The binder in this example covers a mixed patch on a nucleotidyltransferase family protein from Sulfurimonas sp.: a helical face bearing aromatic and acidic side chains, the edge of a strand, and nearby loops, including the basic N-terminal tail. The binder is a 92-residue miniprotein that meets this surface with its first two helices.

Target sequence: MKNRKYGSTKNLSLAELKNKIDSLSYIKTAFLFGSRASGETHAKSDYDFAFEMEKLPEEHWGMQAKAWMDVCDVLGVKEYDVDIIDLSSADSYLKRAIAQNYILLKGDKSDISQLLG

Starting binder: SEAERARRRAIYEARARDLVDRTEEIIARFKAEDGLTEEQDEEVVALLFRAQQLLKRLEYAIDNDDDEAVEELEAEIRETLDAAEEILDEAA

This is the structural model for those sequences.
Amino acid sequence: MKNRKYGSTKNLSLAELKNKIDSLSYIKTAFLFGSRASGETHAKSDYDFAFEMEKLPEEHWGMQAKAWMDVCDVLGVKEYDVDIIDLSSADSYLKRAIAQNYILLKGDKSDISQLLG
Amino acid sequence: SEAERARRRAIYEARARDLVDRTEEIIARFKAEDGLTEEQDEEVVALLFRAQQLLKRLEYAIDNDDDEAVEELEAEIRETLDAAEEILDEAA
Repeated sequence: MKNRKYGSTKNLSLAELKNKIDSLSYIKTAFLFGSRASGETHAKSDYDFAFEMEKLPEEHWGMQAKAWMDVCDVLGVKEYDVDIIDLSSADSYLKRAIAQNYILLKGDKSDISQLLG
Repeated sequence: SEAERARRRAIYEARARDLVDRTEEIIARFKAEDGLTEEQDEEVVALLFRAQQLLKRLEYAIDNDDDEAVEELEAEIRETLDAAEEILDEAA
């Protein structure tokens, strides 16, 4: 029987997030943003990730959906509780929102302004 | 009226919960299915991702009493979930 509550979210430490995201080699740069980056985390807070990803030629539907399923699997977090933004297709409003408050999980600090600019 | 608006919101919230539950059930079916071609697998994942995105937008529309958006998003979610189930049914 179904036992998941709507909006419930497993809490992971920053170190766990970095380790798990690092295991996905096609993710080149990863930002955590939203409420969990701002420190206003609740039991129901989503994980909001923004990724720069290597384009895999076999992915016909884009990397965003693949990353979403893979991240949920490696983190052990329910799919509804995770949002994935592909930075290669993100619009300027979304990039500005991310740039206002984020945590760099993976990647080089020198790339941030180009990725979020 | 305020009372009618509150009742309608409660109906929408119940239906949204049902759609979340249905989405989670289809995800569980997908993860248990080993008969999908690589292309079917990718398509189901893309459809489930779209449904998840639409469900987040539905939650926002309900919170803002945007009845027209609620109805439109529910229809899109159902069509998306129906498409995912059709692929899974073909593989079963």

All structures and effects on binding here are computational predictions, with nothing measured. Each variant is built from and compared with the working design, the best one so far. Mutated positions always belong to the binder.

## Positions 42 and 53

What happens with tyrosine in place of Glu42 and asparagine in place of Gln53?

Result: Predicted binding is reduced. Tyr42 lies against the target's Glu59 and Trp61, removing a close approach of negative charges but also the hydrogen bond to target His60. Position 53 stays out of steady contact. Neither mutation is kept.

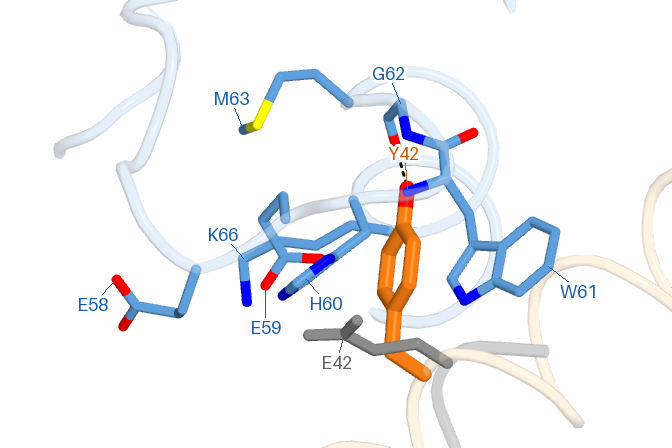
Tyrosine in place of Glu42 near target Glu59, His60 and Trp61, with the old side chain gray, the new one orange and target residues blue. Throughout, dashed lines are the polar contacts of just the one model drawn; the text follows the consensus of the predictions, so the two can differ.

## Positions 49 and 53

How does alanine in place of Phe49 fare alongside asparagine in place of Gln53?

Result: Predicted affinity decreases sharply, and the binder cannot be placed reliably. Phe49 normally rests against target Gln64, Ala65 and Trp68. The previous variant still docked with Asn53, so losing the ring is the likelier cause.

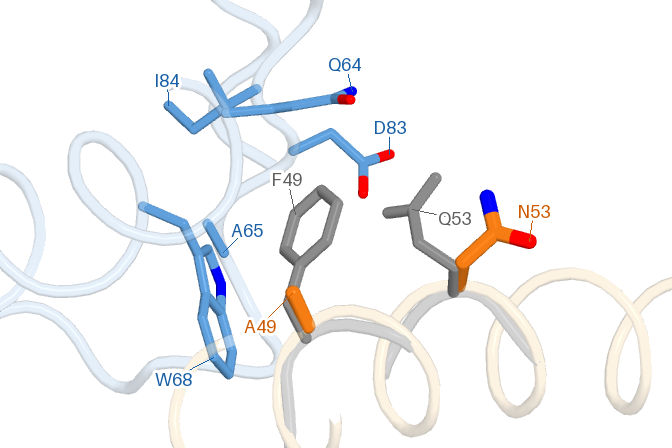
Alanine in place of Phe49 and asparagine in place of Gln53, overlaid on the earlier pose with target Gln64, Ala65 and Trp68.

## Positions 27 and 46

What about valine in place of Ile27 and glutamate in place of Ala46?

Result: Predicted binding is essentially unchanged. Val27 still touches target Glu79. Glu46 keeps the contact with target Trp61 and adds a hydrogen bond to the neighboring Gly62 backbone, without net benefit. The working design stays.

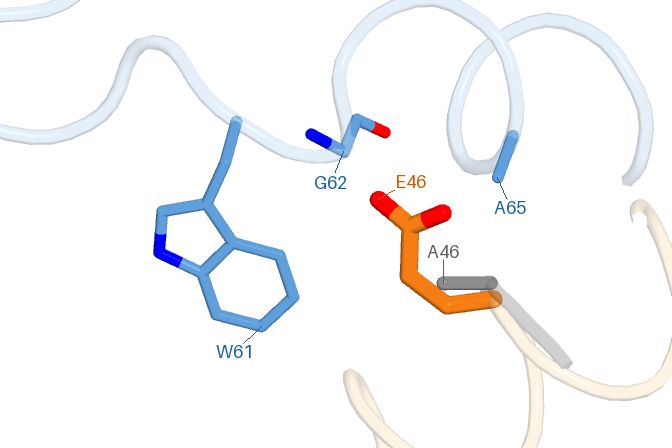
Glutamate in place of Ala46 beside target Trp61 and Gly62.

## Positions 24 and 49

What follows from glutamine in place of Glu24 and methionine in place of Phe49?

Result: The pair is predicted to diminish binding greatly, leaving no dependable pose. Glutamine lacks the charge for Glu24's salt bridge to target Arg4, and methionine trades a flat ring for a flexible chain. Either could be responsible.

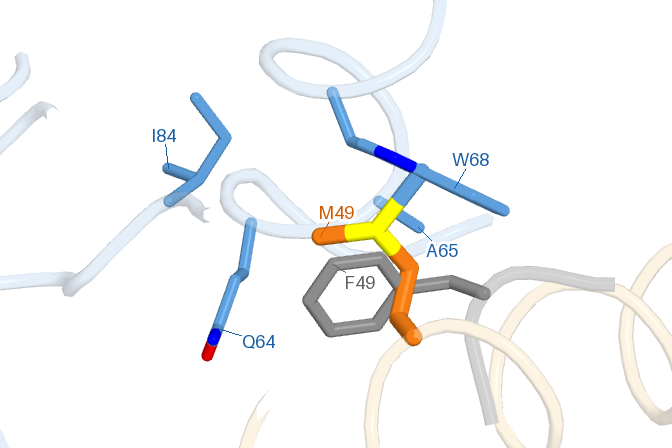
Methionine in place of Phe49 near target Gln64, Ala65 and Trp68.

## Positions 39 and 49

And aspartate in place of Glu39 with tyrosine in place of Phe49?

Result: Predicted binding is strongly reduced, and the docking becomes uncertain. Glu39 only grazes target Trp61, so suspicion falls on Tyr49, whose hydroxyl may not fit where phenylalanine sits.

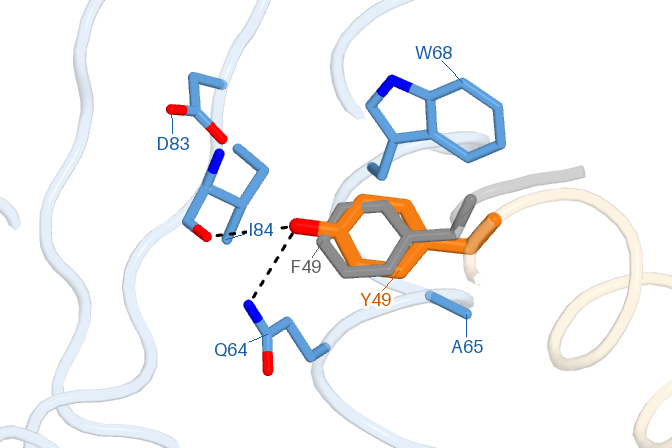
Tyrosine in place of Phe49 near target Gln64, Ala65 and Trp68.

## Positions 42 and 59

What do valine in place of Glu42 and histidine in place of Glu59 do?

Result: Predicted affinity holds about level. Val42 sheds the unfavorable charge and the hydrogen bond to target His60, while still touching target Trp61. His59 preserves the hydrogen bond to target Tyr80 and leans against it. Gains and losses may cancel, and neither mutation is adopted.

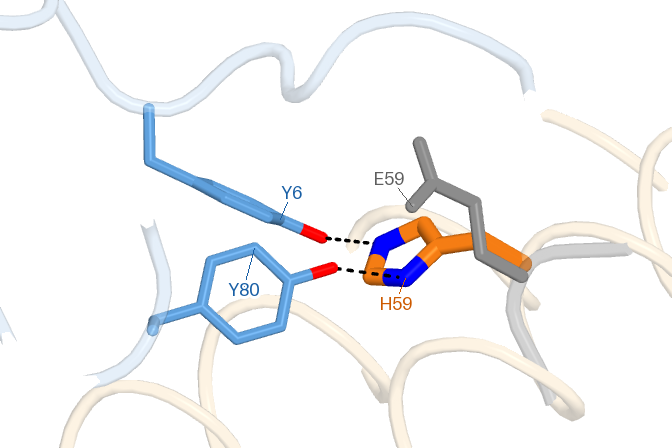
Histidine in place of Glu59 beside target Tyr6 and Tyr80.

## Position 24

What is the effect of tyrosine in place of Glu24?

Result: Predicted affinity decreases steeply, with no trustworthy pose. This mutation comes alone, so the loss belongs to position 24. The missing salt bridge to target Arg4, the ring's bulk, or both could explain it.

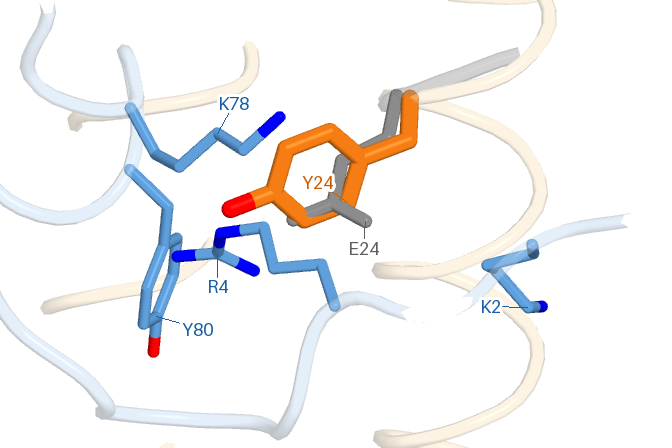
Tyrosine in place of Glu24, overlaid on the earlier pose near target Arg4, Lys78 and Tyr80.

## Positions 24 and 42

How about phenylalanine in place of Glu24 with tyrosine in place of Glu42?

Result: Predicted binding is greatly reduced, and the complex is poorly defined. An earlier variant docked with Tyr42, which points to Phe24, another uncharged ring unable to form a salt bridge with target Arg4.

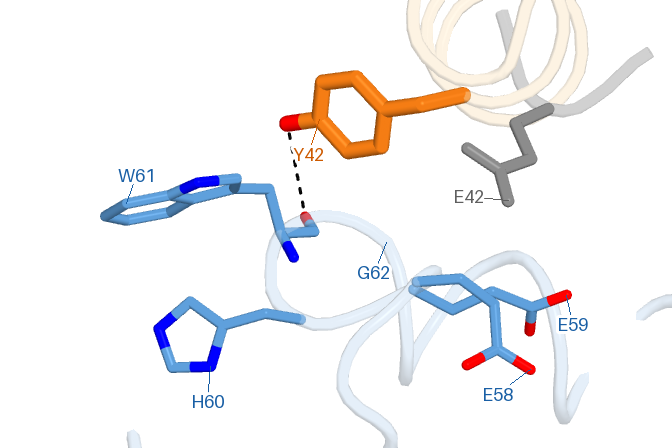
Tyrosine in place of Glu42 near target Glu59, His60 and Trp61.

## Positions 45 and 48

What comes of isoleucine in place of Val45 and leucine's replacement, phenylalanine in place of Leu48?

Result: These mutations are predicted to diminish binding severely, and no convincing pose emerges. Val45 sits against target Ala65 and Met69, and Leu48 against target Trp68. Both replacements are larger and may overcrowd a snug fit.

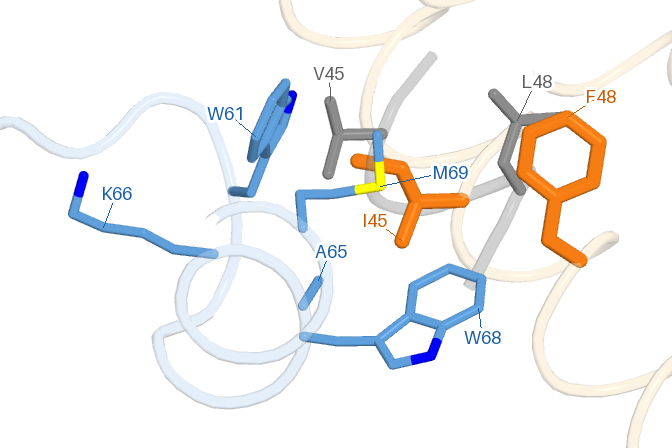
Isoleucine in place of Val45 and phenylalanine in place of Leu48 near target Ala65, Trp68 and Met69.

## Positions 20 and 42

What happens with leucine in place of Val20 and glutamine in place of Glu42?

Result: Predicted binding is greatly improved. Gln42 hydrogen-bonds to the backbone of target Glu58 and His60 and lies against target Glu59 without charge repulsion. A neutral amide plausibly suits this acidic loop, offering hydrogen bonds that tyrosine and valine did not make. Leu20 keeps contact with target Tyr80 but leaves target Tyr6. The pair shares the credit and enters the working design.

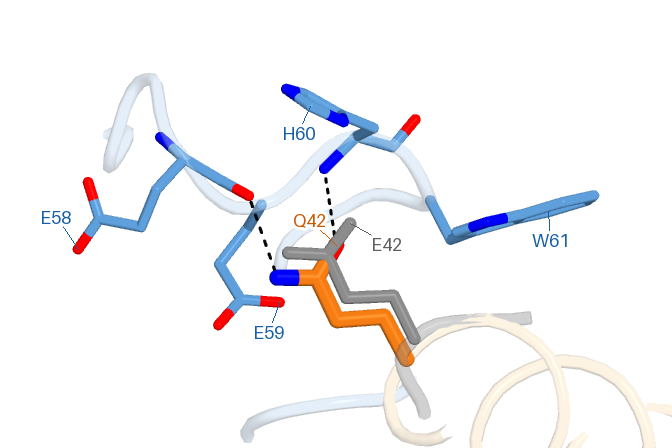
Glutamine in place of Glu42 beside target Glu58, Glu59 and His60.

## Positions 27 and 56

What about asparagine in place of Ile27 and glutamate in place of Lys56?

Result: Predicted affinity decreases substantially. Asn27 hydrogen-bonds to target Glu79, but position 56 loses its salt bridge to target Asp46 and its hold on target Tyr80. Glu56 pairs with target Lys2 while sitting near the acidic target Asp83, and the binder shifts. The charge reversal is the likelier culprit.

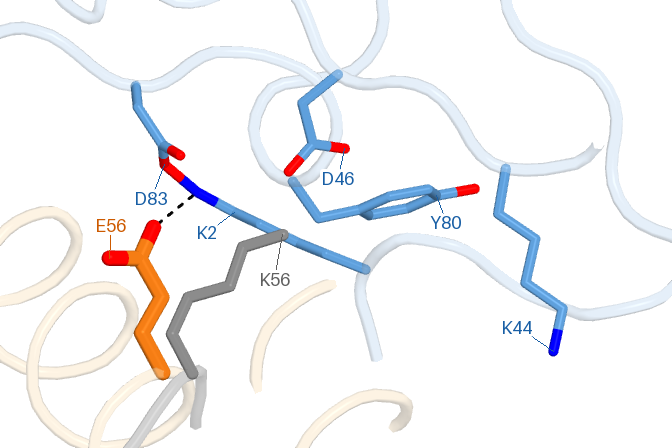
Glutamate in place of Lys56 among target Lys2, Asp46, Tyr80 and Asp83.

## Position 23

What does tyrosine in place of Thr23 do?

Result: It is predicted to boost binding. Threonine has no consistent contact, whereas the longer tyrosine brushes target Trp68, Glu79 and Tyr80. Binder Leu55 also meets target Tyr80. The ring may be starting to fill spare room, and Tyr23 is carried forward.

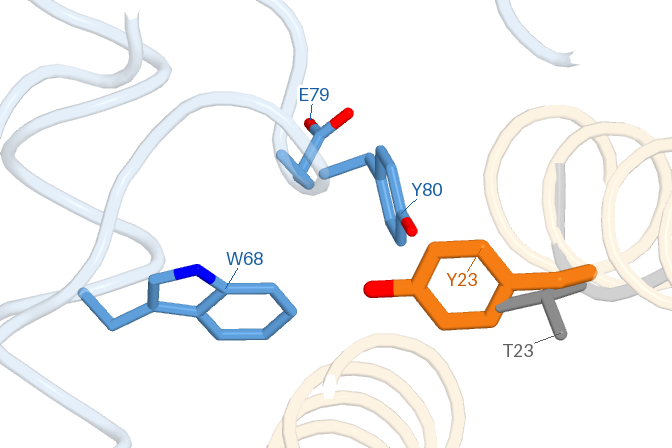
Tyrosine in place of Thr23 near target Trp68, Glu79 and Tyr80.

## Positions 13 and 23

How do aspartate in place of Glu13 and phenylalanine in place of Tyr23 fare?

Result: Predicted affinity increases. Phe23 settles against target Trp68, Glu79 and Tyr80, perhaps more easily without a hydroxyl to accommodate. Asp13 forms a salt bridge with target Arg4, where glutamate had no lasting contact. Either may contribute, and both join the working design.

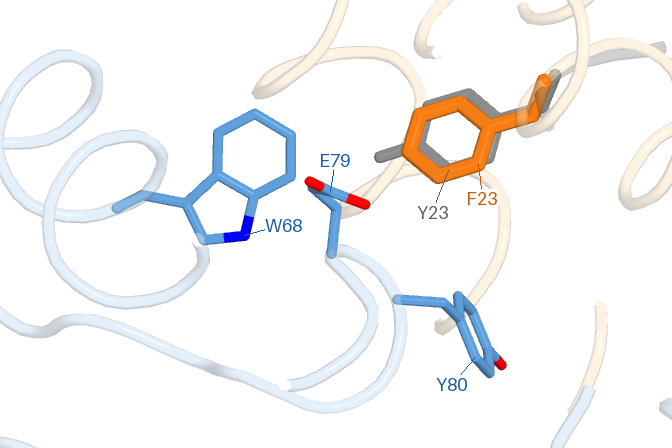
Phenylalanine in place of Tyr23 beside target Trp68, Glu79 and Tyr80.

## Positions 20 and 42 revisited

What follows from valine in place of Leu20 and glutamate in place of Gln42?

Result: Predicted binding is reduced. With these starting residues restored, position 20 loses touch with target Lys5, and position 42 gives up its backbone hydrogen bonds to the acidic loop, though it still bonds to target His60. Other contacts with the target's tail fade too. Leu20 and Gln42 stay, their separate contributions unresolved.

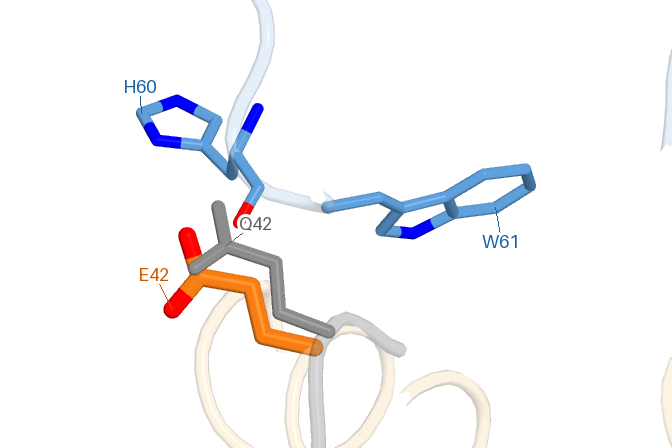
Glutamate in place of Gln42 near target His60 and Trp61, with the old binder overlaid on the new pose.

## Positions 52 and 59

What happens with phenylalanine in place of Gln52 and leucine in place of Glu59?

Result: Predicted affinity decreases heavily. Phe52 touches target Trp68, Tyr80 and Val82 but cannot reproduce glutamine's hydrogen bonds to the backbone of the latter two. Leu59 reaches target Arg4, abandoning hydrogen bonds to target Tyr80 and the backbone of target Met1 and Lys2. Nonpolar contact apparently cannot compensate.

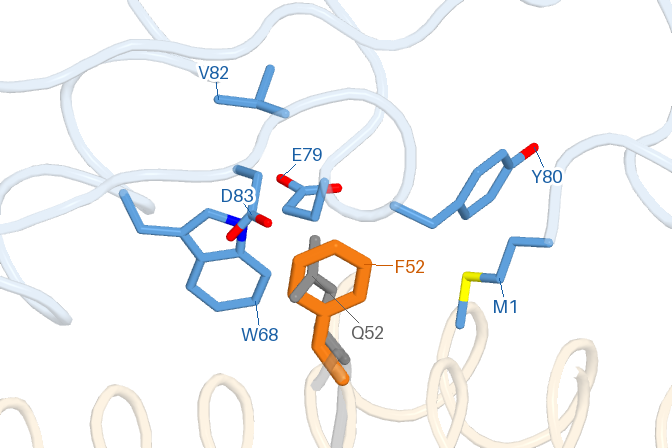
Phenylalanine in place of Gln52 beside target Trp68, Tyr80 and Val82.

## Position 17

What is the effect of aspartate in place of Arg17?

Result: Predicted binding is about the same. Arg17 hydrogen-bonds to the backbone of target Asn3 and Arg4, while Asp17 bonds to that of target Lys2, and binder Asp13 loses its salt bridge. The tail seems to accept either arrangement. Arg17 is retained.

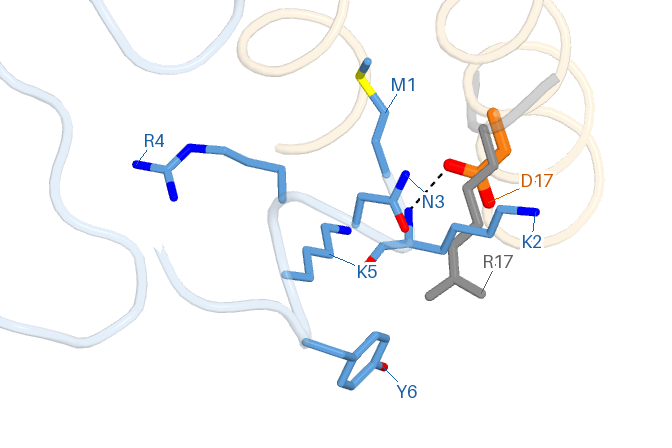
Aspartate in place of Arg17 along the target's tail, from Met1 to Tyr6.

## Position 31

What does glutamate in place of Lys31 do?

Result: This mutation is predicted to diminish binding sharply. Lys31 forms salt bridges with target Asp73 and Glu79. Glutamate loses them and puts a negative charge beside Glu79, probably turning attraction into repulsion. Lys31 stays.

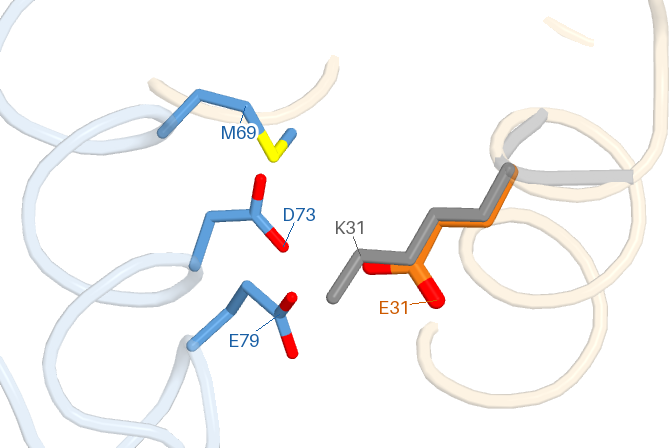
Glutamate in place of Lys31 near target Met69, Asp73 and Glu79.

## What the target wants

The best design carries Asp13, Leu20, Phe23 and Gln42. Its predicted binding is greatly improved over the start, and its interface is modelled with confidence.

Final binder: SEAERARRRAIYDARARDLLDRFEEIIARFKAEDGLTEEQDQEVVALLFRAQQLLKRLEYAIDNDDDEAVEELEAEIRETLDAAEEILDEAA

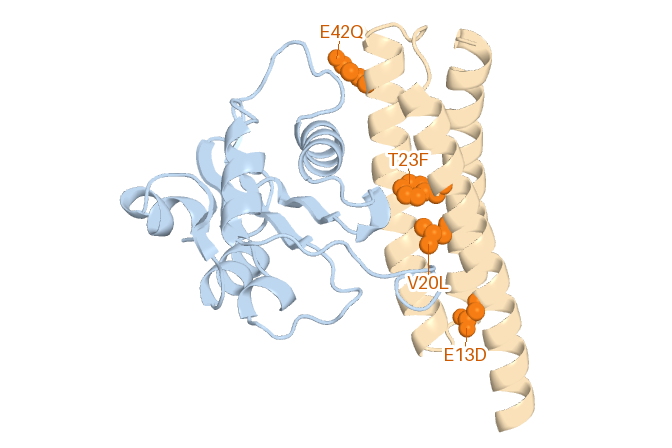
The final complex, with the target pale blue, the binder pale orange and side chains that differ from the start as orange spheres.

The predictions favor a closely fitted nonpolar center around target Ala65, Trp68, Met69 and Tyr80. The binder supplies Phe49 and Phe23, with Leu20, Val45 and Leu48 alongside. Every variant replacing Phe49 fares far worse, as does enlarging positions 45 and 48 together, though all involve paired mutations.

Around that center, they favor matched polar groups: binder Lys31 and Lys56 facing the target's acids, Asp13 facing its Arg4, neutral Gln42 at its acidic loop, and hydrogen-bonding side chains at 52 and 59. Binder Glu24 is also worth keeping, although its early salt bridge is absent from the final model.

They argue against negative charge at binder positions 31 and 56, aromatic rings at 24, and giving up the hydrogen bonds at 52 and 59 together for nonpolar contact.